# Binder notebook: a 65-residue minibinder against IF-3

The target is translation initiation factor IF-3 from Actinomycetota.

Target sequence: MPVPRRFDRRPPERDLTRINERIRVPEVRLIGDDGNQVGVVKTAEALEYAQERDLDLVEVAPEARPPVVRVLDYSKYKYEQEQKAKAARKHQQNIVIREIKFRPKIAQGDYNTKKGHVVRFLKHRDKVKITIMFRGREVTHPERGEMILQRLADELAELAVVEQRPLQDGRNMTMMLAPSRALMSDGTDPAGDGTATTPGGSPGEGAVAVADANGDPNNSSG

Starting binder: DDYDFAMIVKFPSKEDMDEFLELFEEDMPEYKIYRRIIGKYEVRLSNDDDEAIEAAVDFAKEFNR

Here is the predicted structure of the unmutated complex.
């Protein structure tokens, strides 16, 4: 399967690369320093070809029959490969955040619906930015937004860590949640949920209510 | 901007952001996703359709690779 061109990364060569005298096979397919195929020659002739040019003979395809060798400056080649790898890694650092908005005067039903979405985003291992949108005179009562964000953080404490505390920016108040470590370990729940599903069977894992007594994720919305 | 669903992508550079936006317009036009540059190398993508934003998240994660 060819790698898509946008995400093409060459894996580093193993430290098993044979160069010069380490190439012990009797015949090789020689690729010259200009990139043209010289042909199948004896290894001694290929080595002489590289020496005449003050370059290295590098075995690039040891599995081929005969093995393929290339004439090049091995130190420069390695340096260039390292620079290309560094450049390719720069494209891997964008950050994706999910966003959901609440009003300061959110009704309980709407709160439960949006909380359900936040839970879904966290379970997909996404960071979630929760934004309170103040309108008109609502901006004079920021404590109402802070209460909603704190409530949400408390109710989702098993699923999320508060990465950024509530911060007001103009008419918006935002909080950032990141998935908890337990979620990031890929759904294995050694301590997550269910350890207290049996009344007598949950010593030592902390107090976990029976199933469905956990009303926080469900909020009994019916 | 009354939308039900959104995502934010933060890029390490302007070049990465510009490349992302060009490819996004080529690969994702059928979703009609609203996009806005909201900060230095930050883009918000929003839509009323949850599946559209889920697709945008998948696109952005593929771009990371």
């Amino acid at each position: 399967m060819p790698v898509p061109r946008r995400f093409d990364r060459r894996p580093p060569e193993r430290d098993l690369t044979r160069i010069n005298e380490r190439i012990r096979v009797p015949e090789v397919r020689l690729i010259g320093d200009d990139g043209n195929q010289v042909g199948v020659v004896k290894t001694a002739e290929a080595l002489e070809y590289a020496q005449e040019r003050d370059l290295d003979l590098v075995e690039v395809a040891p599995e081929a029959r005969p093995p393929v060798v290339r004439v090049l400056d091995y130190s420069k080649y390695k340096y260039e490969q390292e620079q290309k790898a560094k450049a390719a890694r720069k494209h891997q650092q964008n950050i994706v955040i999910r966003e959901i908005k609440f009003r300061p005067k959110i009704a309980q039903g709407d709160y439960n619906t949006k909380k359900g979405h936040v839970v879904r985003f966290l379970k997909h291992r996404d960071k979630v930015k929760i934004t309170i949108m103040f309108r008109g005179r609502e901006v004079t009562h920021p404590e109402r937004g802070e209460m909603i964000l704190q409530r949400l953080a408390d109710e989702l404490a098993e699923l999320a860590v508060v990465e950024q505390r509530p911060l007001q920016d103009g008419r918006n108040m935002t909080m950032m949640l990141a998935p908890s470590r337990a979620l990031m370990s890929d759904g294995t729940d050694p301590a997550g949920d269910g350890t207290a599903t049996t009344p007598g069977g949950s010593p030592g894992e902390g107090a976990v209510a029976v199933a469905d007594a956990n009303g926080d994720p469900n909020n009994s919305s019916g | 901007d009354d939308y039900d669903f959104a995502m934010i992508v933060k890029f390490p550079s302007k070049e990465d952001m510009d490349e992302f936006l060009e490819l996004f317009e080529e690969d994702m036009p059928e979703y009609k996703i609203y996009r806005r540059i909201i900060g230095k190398y930050e883009v918000r993508l929003s839509n009323d359709d949850d599946e559209a934003i889920e697709a945008a998240v998948d696109f952005a994660k593929e771009f990371n690779r």

Every structure and every binding effect described here is computed; none has been measured.

## Trial 1: M7→W, L23→E, F63→L

The first trial makes three swaps in the starting binder. M7, on the first strand, rests against target V96. L23, on the first helix, lies against target R6. F63, in the loop near the C-terminus, only brushes target R6, F7 and N94. The swaps put a bulky aromatic at 7, a negative charge at 23 and a smaller greasy side chain at 63.

The modelled interface deteriorates sharply, and the starting design stays the incumbent. The model no longer settles on a trustworthy pose, so no new contacts can be read for W7, E23 or L63. One possible reason is the size of tryptophan at a strand position close to the target, but the three swaps cannot be separated.

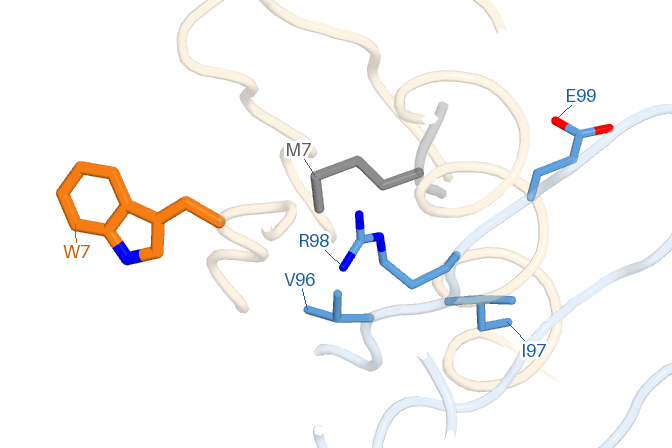
Binder M7→W near target V96, I97, R98 and E99, with the variant laid onto the earlier pose; the old side chain is gray, the new one orange and the target's residues blue. These views use one predicted model apiece and draw its polar contacts as dashes; a bond that most other predictions lack is treated as absent in the text.

## Trial 2: R44→N, V57→M, E62→L

R44, on the third strand, forms a salt bridge with target E99, though target K101 puts a like charge nearby. V57, on the second helix, packs against target V96 and R98. E62, near the end of that helix, grazes target F7. The swaps remove a positive charge, lengthen a hydrophobic side chain and replace an acid with leucine.

This combination is predicted to weaken binding, and the incumbent stands. N44 keeps only a hydrogen bond to target E99. M57 covers the same two residues as valine did, while L62 has no lasting contact. Elsewhere, binder D4 picks up a salt bridge with target K114. The likeliest cost is the lost charge pairing at 44, since asparagine is neutral.

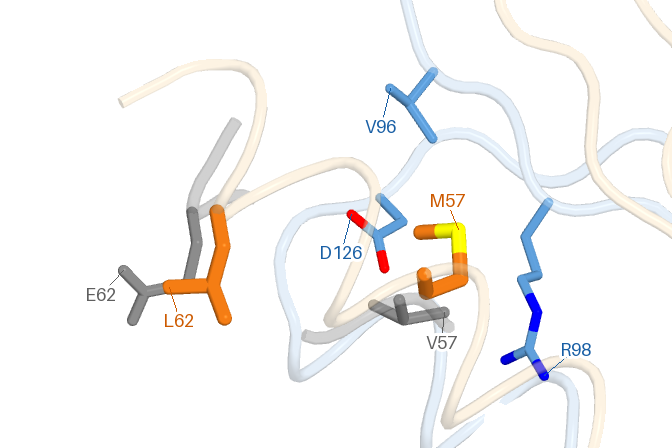
Binder V57→M and E62→L, with target V96, R98 and D126.

## Trial 3: V9→K, F11→M, R44→N

V9, on the first strand, and F11, in the loop just after it, both pack against target N94. R44 again holds its salt bridge with target E99. Here a lysine replaces valine, a flexible methionine replaces an aromatic ring, and asparagine returns at 44.

The predicted effect is strongly negative, so the incumbent does not change. The complex has no dependable pose, and the fate of each contact is unknown. Losing the arginine's charge opposite target E99 may contribute, as in the previous trial, but the swaps at 9 and 11 are equally open to suspicion.

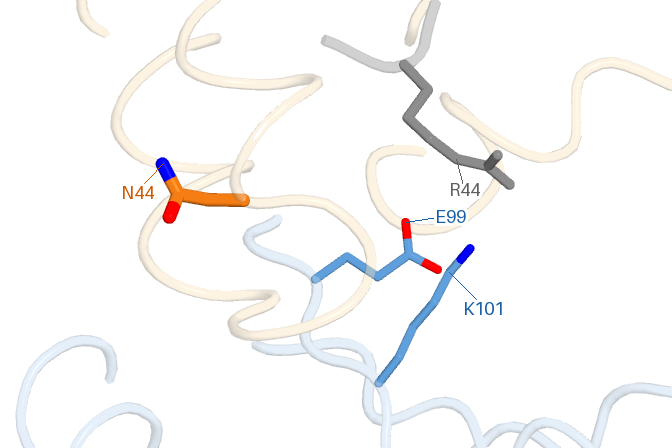
Binder R44→N beside target E99 and K101, with the variant laid onto the earlier pose.

## Trial 4: D16→H, V57→A

D16, on the first helix, has no lasting contact with the target. V57 sits on the second helix against target V96 and R98. The swaps exchange an acid for histidine and trim valine to alanine.

The modelled interface comes out about level with the incumbent, which is kept. H16 makes a faint contact with target Q92, and A57 now only skims target R98. Binder E62 settles against target F7. That new packing may offset what the smaller alanine gives up, which would fit the even result.

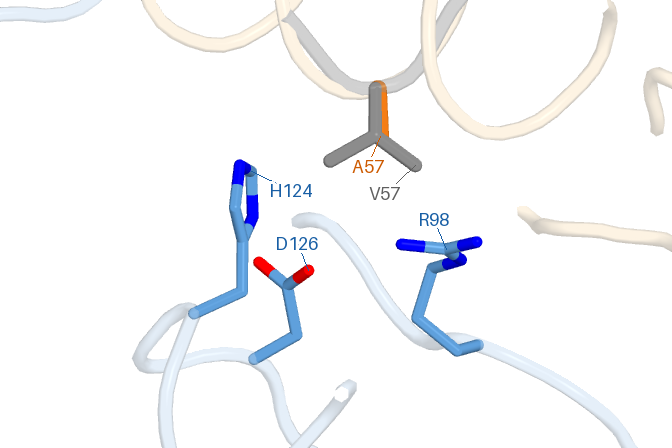
Binder V57→A near target R98, H124 and D126, with the old binder laid onto the new pose.

## Trial 5: D4→E, D27→Y

D4 lies in the N-terminal loop and D27 on the first helix. Neither has a lasting contact with the target. One swap lengthens an acid while keeping its charge; the other trades an acid for a large aromatic.

The pair is predicted to strengthen binding and becomes the new incumbent. E4 still touches nothing steadily, while Y27 lightly meets target R9. M7 loses its packing on target V96, so the contact list is not uniformly richer. A plausible reason is that tyrosine's ring offers target R9 a broad surface, although the contact is faint and the contribution of E4 is not isolated.

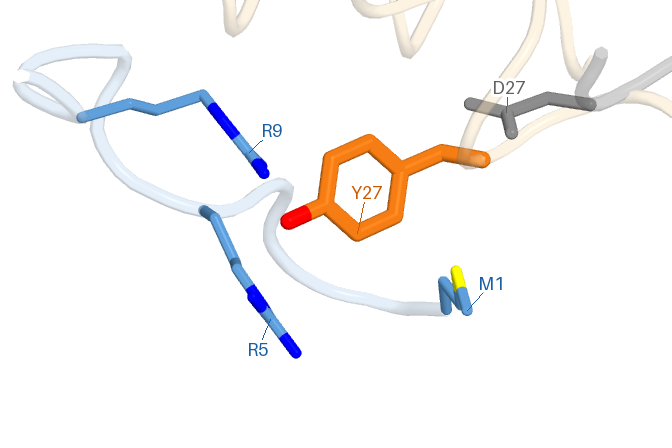
Binder D27→Y, with target M1, R5 and R9.

## Trial 6: E22→R, K61→H

E22 is on the first helix, without a lasting target contact. K61, on the second helix, forms a salt bridge with target D126 and a hydrogen bond to the backbone of target H124. The swaps reverse the charge at 22 and put a shorter, mostly neutral histidine at 61.

Binding is predicted to weaken, and both swaps are dropped. R22 remains clear of the target, and H61 makes only slight contact with target D126. M7 regains its packing on target V96, but N64 loses its own on target N94. The probable cause is the loss of lysine's charge opposite target D126.

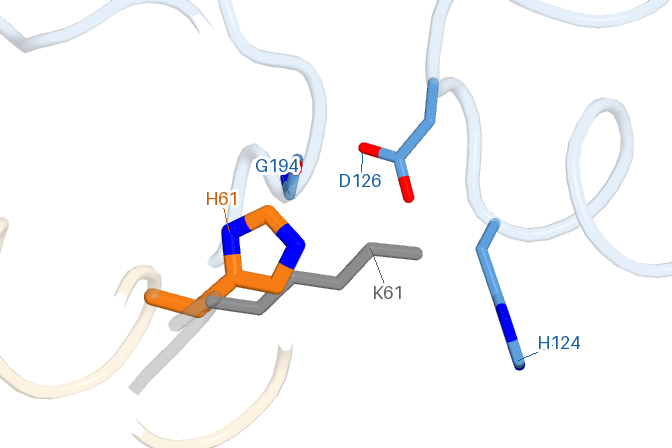
Binder K61→H, with target H124, D126 and G194.

## Trial 7: A6→R, E26→Y

A6, on the first strand, pairs backbone to backbone with target E99. E26, on the first helix, forms a salt bridge with target R9. The swaps bring a long positive side chain to 6 and an uncharged aromatic to 26.

The predicted effect is neutral, leaving the incumbent in place. R6 keeps the backbone pairing and adds packing and a salt bridge with target E99. Y26 has no lasting contact. Binder I8 also packs against target E99, and V57 against target V96. The simplest reading is an exchange: one salt bridge gained at target E99, one lost at target R9.

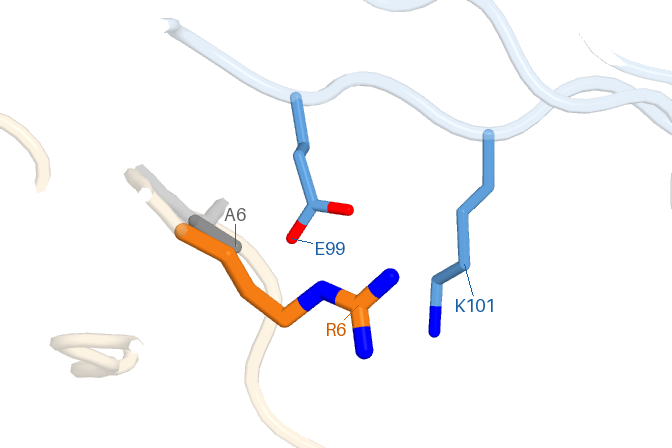
Binder A6→R, with target E99 and K101.

## Trial 8: F5→W, K10→Q, A55→L

F5, on the first strand, packs against target H117. K10, on the same strand, shares a backbone hydrogen bond with target I95 and lies along target I97. A55, on the second helix, has no lasting contact. The swaps enlarge an aromatic, neutralize a lysine and enlarge an alanine.

The modelled interface improves, and all three swaps enter the new incumbent. The pose shifts. W5 covers both target H117 and F121, Q10 repeats the contacts of K10, and L55 stays out of contact. The wider tryptophan ring system may explain the gain, though no variant here tests it alone.

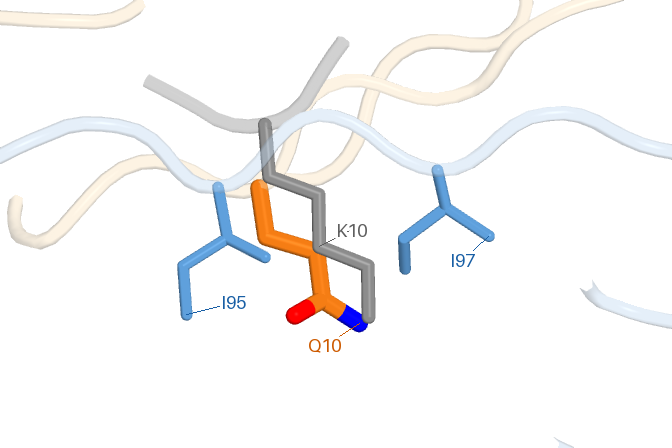
Binder K10→Q, with target I95 and I97.

## Trial 9: R44→Q, N64→Q

R44 holds its salt bridge with target E99. N64, in the C-terminal loop, packs against target Q93 and N94, and also hydrogen-bonds to both the backbone and the side chain of N94. Both positions become glutamine, which is neutral at 44 and one carbon longer than asparagine at 64.

This trial brings a large predicted loss, and the incumbent is unchanged. The pose moves. Q44 has a hydrogen bond to target E99 in place of the salt bridge, while Q64 keeps its packing but neither hydrogen bond. Weaker polar pairing at both sites is a reasonable explanation, with no way to divide the blame.

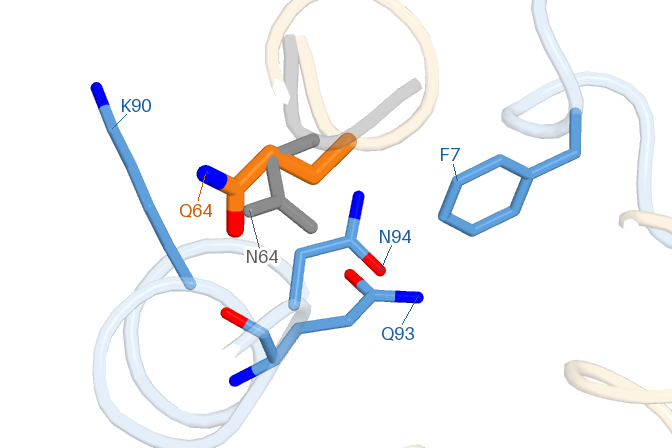
Binder N64→Q near target F7, K90, Q93 and N94, with the old binder laid onto the new pose.

## Trial 10: W5→F, A60→V, R65→Q

W5 packs against target H117 and F121. A60, on the second helix, lightly touches target N94 and V96. R65, the last residue, has no lasting contact. The swaps shrink an aromatic, add bulk at 60 and remove a charge at the terminus.

Binding is predicted to weaken greatly, so the incumbent is retained. In a shifted pose, F5 reaches only target H117, V60 brushes V96, and Q65 grazes target R5 and K86. Binder Y3 packs on target K101, E4 gains a salt bridge with K114, and Q10 moves its packing from target I97 to I95. Phenylalanine's smaller surface may be part of the loss, alongside the other two swaps.

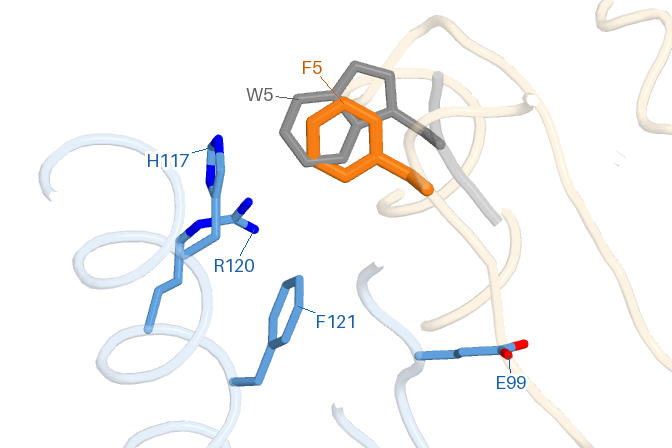
Binder W5→F, with target E99, H117, R120 and F121.

## Trial 11: M28→Y, D58→E

M28 lies on the first helix and D58 on the second. Neither has a lasting target contact. The first swap introduces a polar aromatic; the second lengthens an acid without changing its charge.

The modelled interface deteriorates, and the incumbent holds. Y28 and E58 are still out of contact, but the pose shifts and Q10 no longer packs against target I97. The contacts do not show why either swap should cause this.

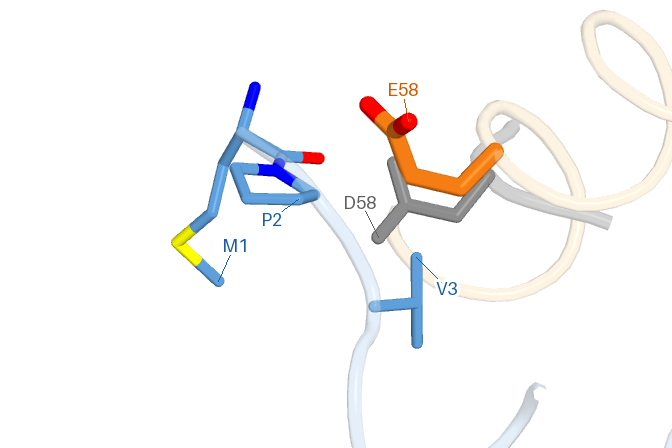
Binder D58→E near target M1, P2 and V3, with the old binder laid onto the new pose.

## Trial 12: E54→D, D58→S, R65→W

E54, on the second helix, forms salt bridges with target R98 and R120. D58, one turn further along, and R65, at the terminus, have no lasting contacts. The swaps shorten one acid, replace another with a small neutral residue, and put a large aromatic at the end of the chain.

The predicted effect is negative by a wide margin, and nothing is carried forward. D54 retains both salt bridges, S58 touches nothing steadily, and W65 makes slight contact with target Q93. The pose shifts, and N64 loses its hydrogen bond to the backbone of target N94. That loss is a clue, but it hardly accounts for a drop of this size.

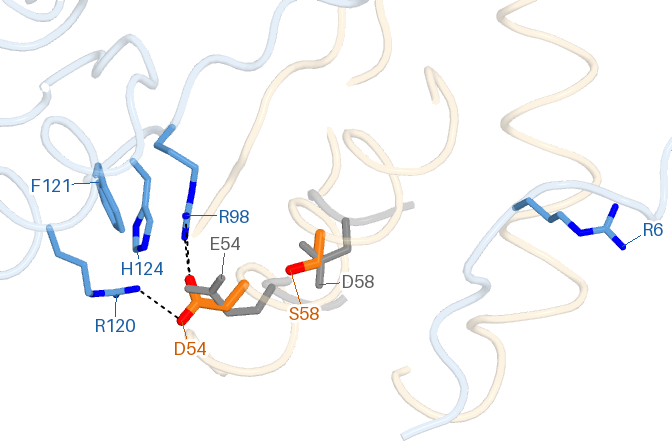
Binder E54→D and D58→S, with target R6, R98, R120, F121 and H124.

## Trial 13: A6→R, E22→R, D50→E

A6 pairs with the backbone of target E99. E22, on the first helix, has no lasting contact. D50, on the second helix, forms salt bridges with target R98 and R120. The swaps place arginines at 6 and 22 and a longer acid at 50.

Binding is predicted to strengthen, and this triple swap is the new incumbent. R6 adds packing and a salt bridge with target E99, despite the like charge of nearby K101. R22 remains free, and E50 keeps only the bridge to target R120. In the shifted pose, binder E62 packs on target V3, and R44 now has K129 rather than K101 as its like-charged neighbor. The new charge pairing at target E99 may help, but the three swaps are not separated.

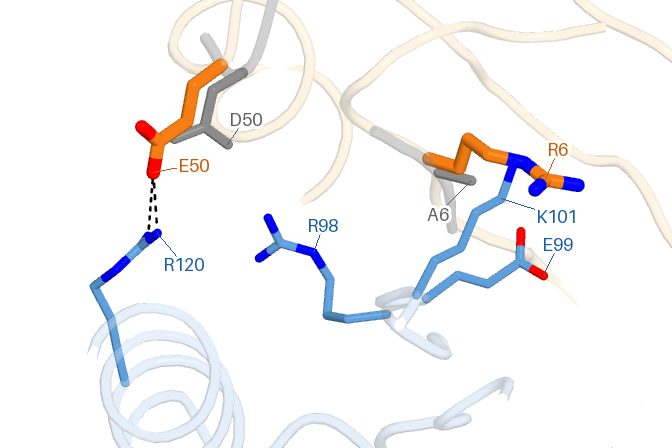
Binder A6→R and D50→E, with target R98, E99, K101 and R120.

## Trial 14: V9→I, Q10→F, A60→S

V9 packs against target N94. Q10 pairs with the backbone of target I95 and lies on I97. A60 lightly touches target N94 and V96. The swaps add a carbon at 9, an aromatic ring at 10 and a hydroxyl at 60.

The modelled interface deteriorates severely, and the incumbent remains. No reliable pose emerges, so the new contacts are unknown. Exchanging a polar glutamine for a bulky, greasy phenylalanine may disturb the strand, but that is only a guess among three swaps.

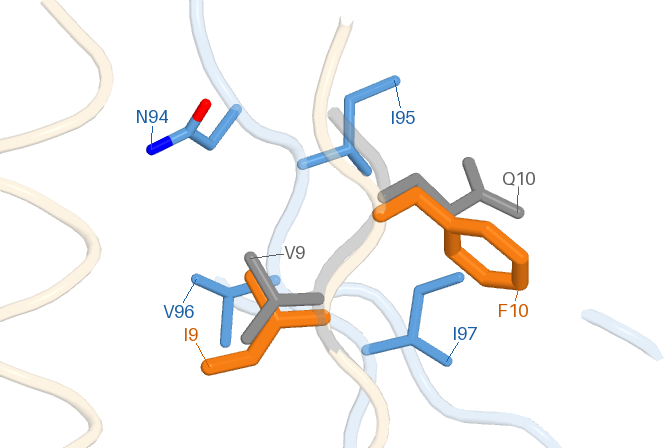
Binder V9→I and Q10→F near target N94, I95, V96 and I97, with the variant laid onto the earlier pose.

## Trial 15: Y27→V, F63→W

Y27, on the first helix, now packs against target M1. F63, in the C-terminal loop, skims target V3 and N94. The swaps replace one aromatic with a small aliphatic and enlarge the other.

The pair is predicted to weaken binding, and the incumbent is kept. V27 loses lasting contact, whereas W63 packs against target R89. The pose shifts and E62 leaves target V3. Valine's smaller reach at 27 is a likely cost, one that the new contact at 63 does not repay.

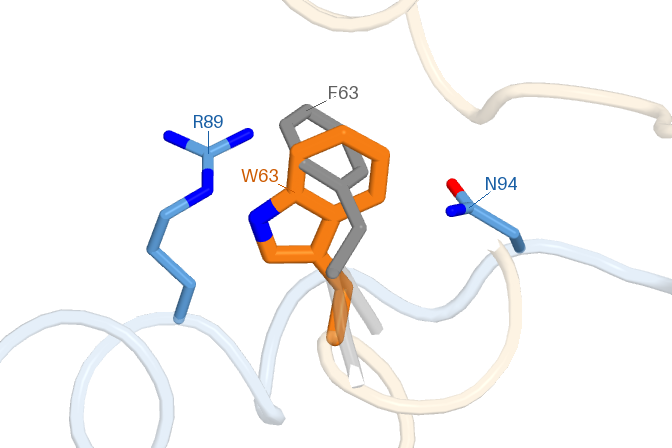
Binder F63→W near target R89 and N94, with the old binder laid onto the new pose.

## Trial 16: D2→N, W5→F, R6→E

D2, in the N-terminal loop, faintly touches target K101. W5 packs on target H117 and F121. R6 pairs with the backbone of target E99, packs on it and forms a salt bridge with it. The swaps neutralize an acid, shrink an aromatic and reverse a charge.

A large loss is predicted, and the incumbent survives. N2 and F5 have no lasting contacts. E6 keeps the backbone pairing and bridges to target K101, but its negative charge now sits close to that of target E99. E62 also loses target V3. Repulsion at E99 and the missing aromatic contact probably both matter.

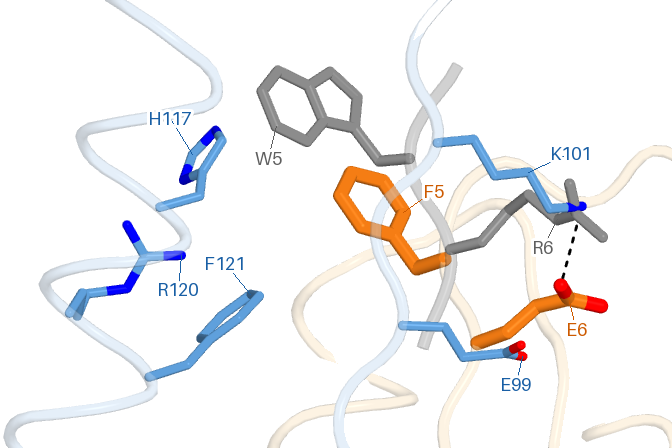
Binder W5→F and R6→E, with target E99, K101, H117, R120 and F121.

## Trial 17: D2→Q, I8→V

D2 has the same faint contact with target K101. I8, on the first strand, pairs with the backbone of target I97 and packs against I97 and E99. The swaps neutralize the acid and remove one carbon from the strand's isoleucine.

The predicted effect is negative, and the incumbent stays. Q2 has no lasting contact. V8 keeps its backbone pairing and its packing on target E99, but not on I97. The pose shifts, bringing binder E19 and F63 against target R9. Valine's smaller side chain plausibly explains the lost packing, though D2→Q may share in the result.

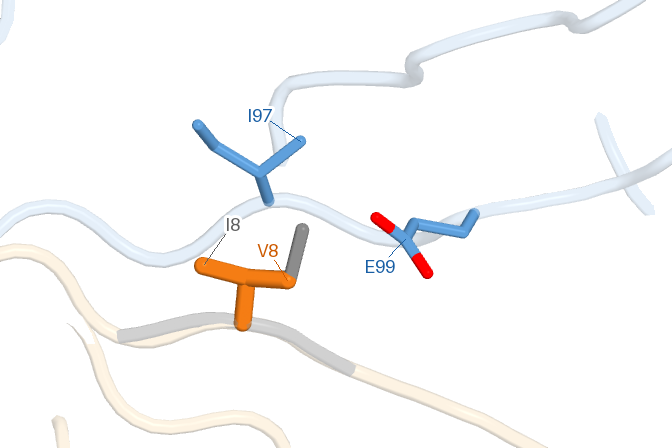
Binder I8→V near target I97 and E99, with the old binder laid onto the new pose.

## Trial 18: M7→F, D16→I

M7 lightly touches target V96, I97, R98 and E99. D16, on the first helix, has no lasting contact. The swaps place an aromatic on the strand and a hydrophobic residue on the helix.

The modelled interface improves, and both swaps join the new incumbent. F7 packs firmly against target V96 and R98, while I16 brushes N94. The pose shifts: A60's backbone hydrogen-bonds to target N94, and K61 packs on V96. In return, R6 loses its salt bridge with target E99, I8 its packing on I97, and V9 its packing on N94. Phenylalanine's fuller contact with target V96 and R98 is the likeliest source of the gain, with I16 an untested partner.

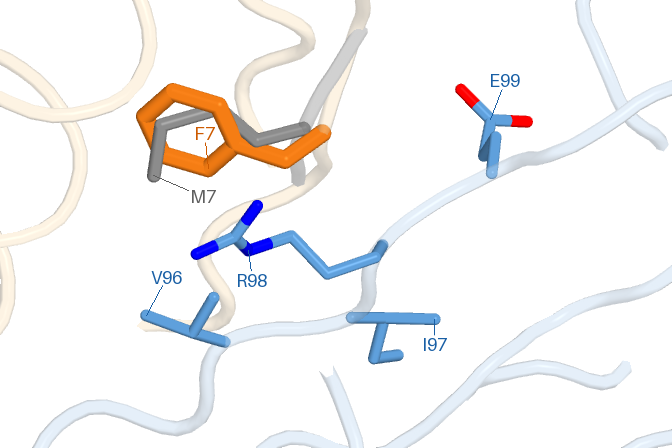
Binder M7→F near target V96, I97, R98 and E99, with the old binder laid onto the new pose.

## The best design

The overall best is the design from trial 18, predicted to bind far better than the starting binder.

Final binder: DDYEWRFIVQFPSKEIMDEFLRLFEEYMPEYKIYRRIIGKYEVRLSNDDEEAIELAVDFAKEFNR

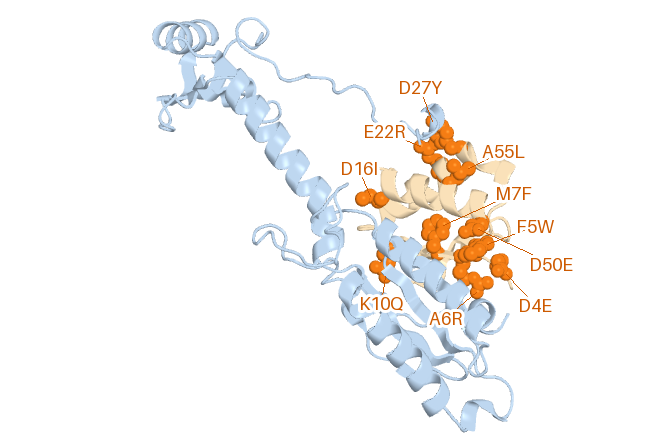
The whole final complex, with the target pale blue, the binder pale orange, and the side chains that differ from the start shown as orange spheres.

## What this target wants from a binder

The predictions favor a first strand that pairs with the backbone of target I95, I97 and E99 through binder positions 10, 8 and 6. Side chains then refine that pairing. Position 5 appears to want tryptophan, which covers target H117 and F121; both returns to phenylalanine accompany large losses, though always with other swaps. Position 7 suits phenylalanine over target V96 and R98, while the only trial with tryptophan there fails. Isoleucine looks preferable to valine at 8. At 10, glutamine serves well, and phenylalanine appears only in a trial with a large loss.

Charge should complement the target. Arginine at 44 faces target E99, and every neutral replacement comes with a predicted loss. Arginine at 6 also suits E99, even without a salt bridge in the final pose, whereas glutamate there brings like charges together. On the second helix, acids at 50 and 54 answer target R98 and R120, and lysine at 61 answers target D126 and H124.

Around these, position 57 needs a modest hydrophobic residue, and even alanine is tolerated. Tyrosine at 27 gives target R9 an aromatic neighbor. Near target N94, alanine at 60 and asparagine at 64 are the safer choices, since their replacements appear only in trials with large losses.

The main things to avoid are neutralizing the charged pairs, shrinking the aromatic at 5, and adding bulk to the strand without regard to position. Most swaps were tried in company, so these remain leanings of the model, not isolated effects.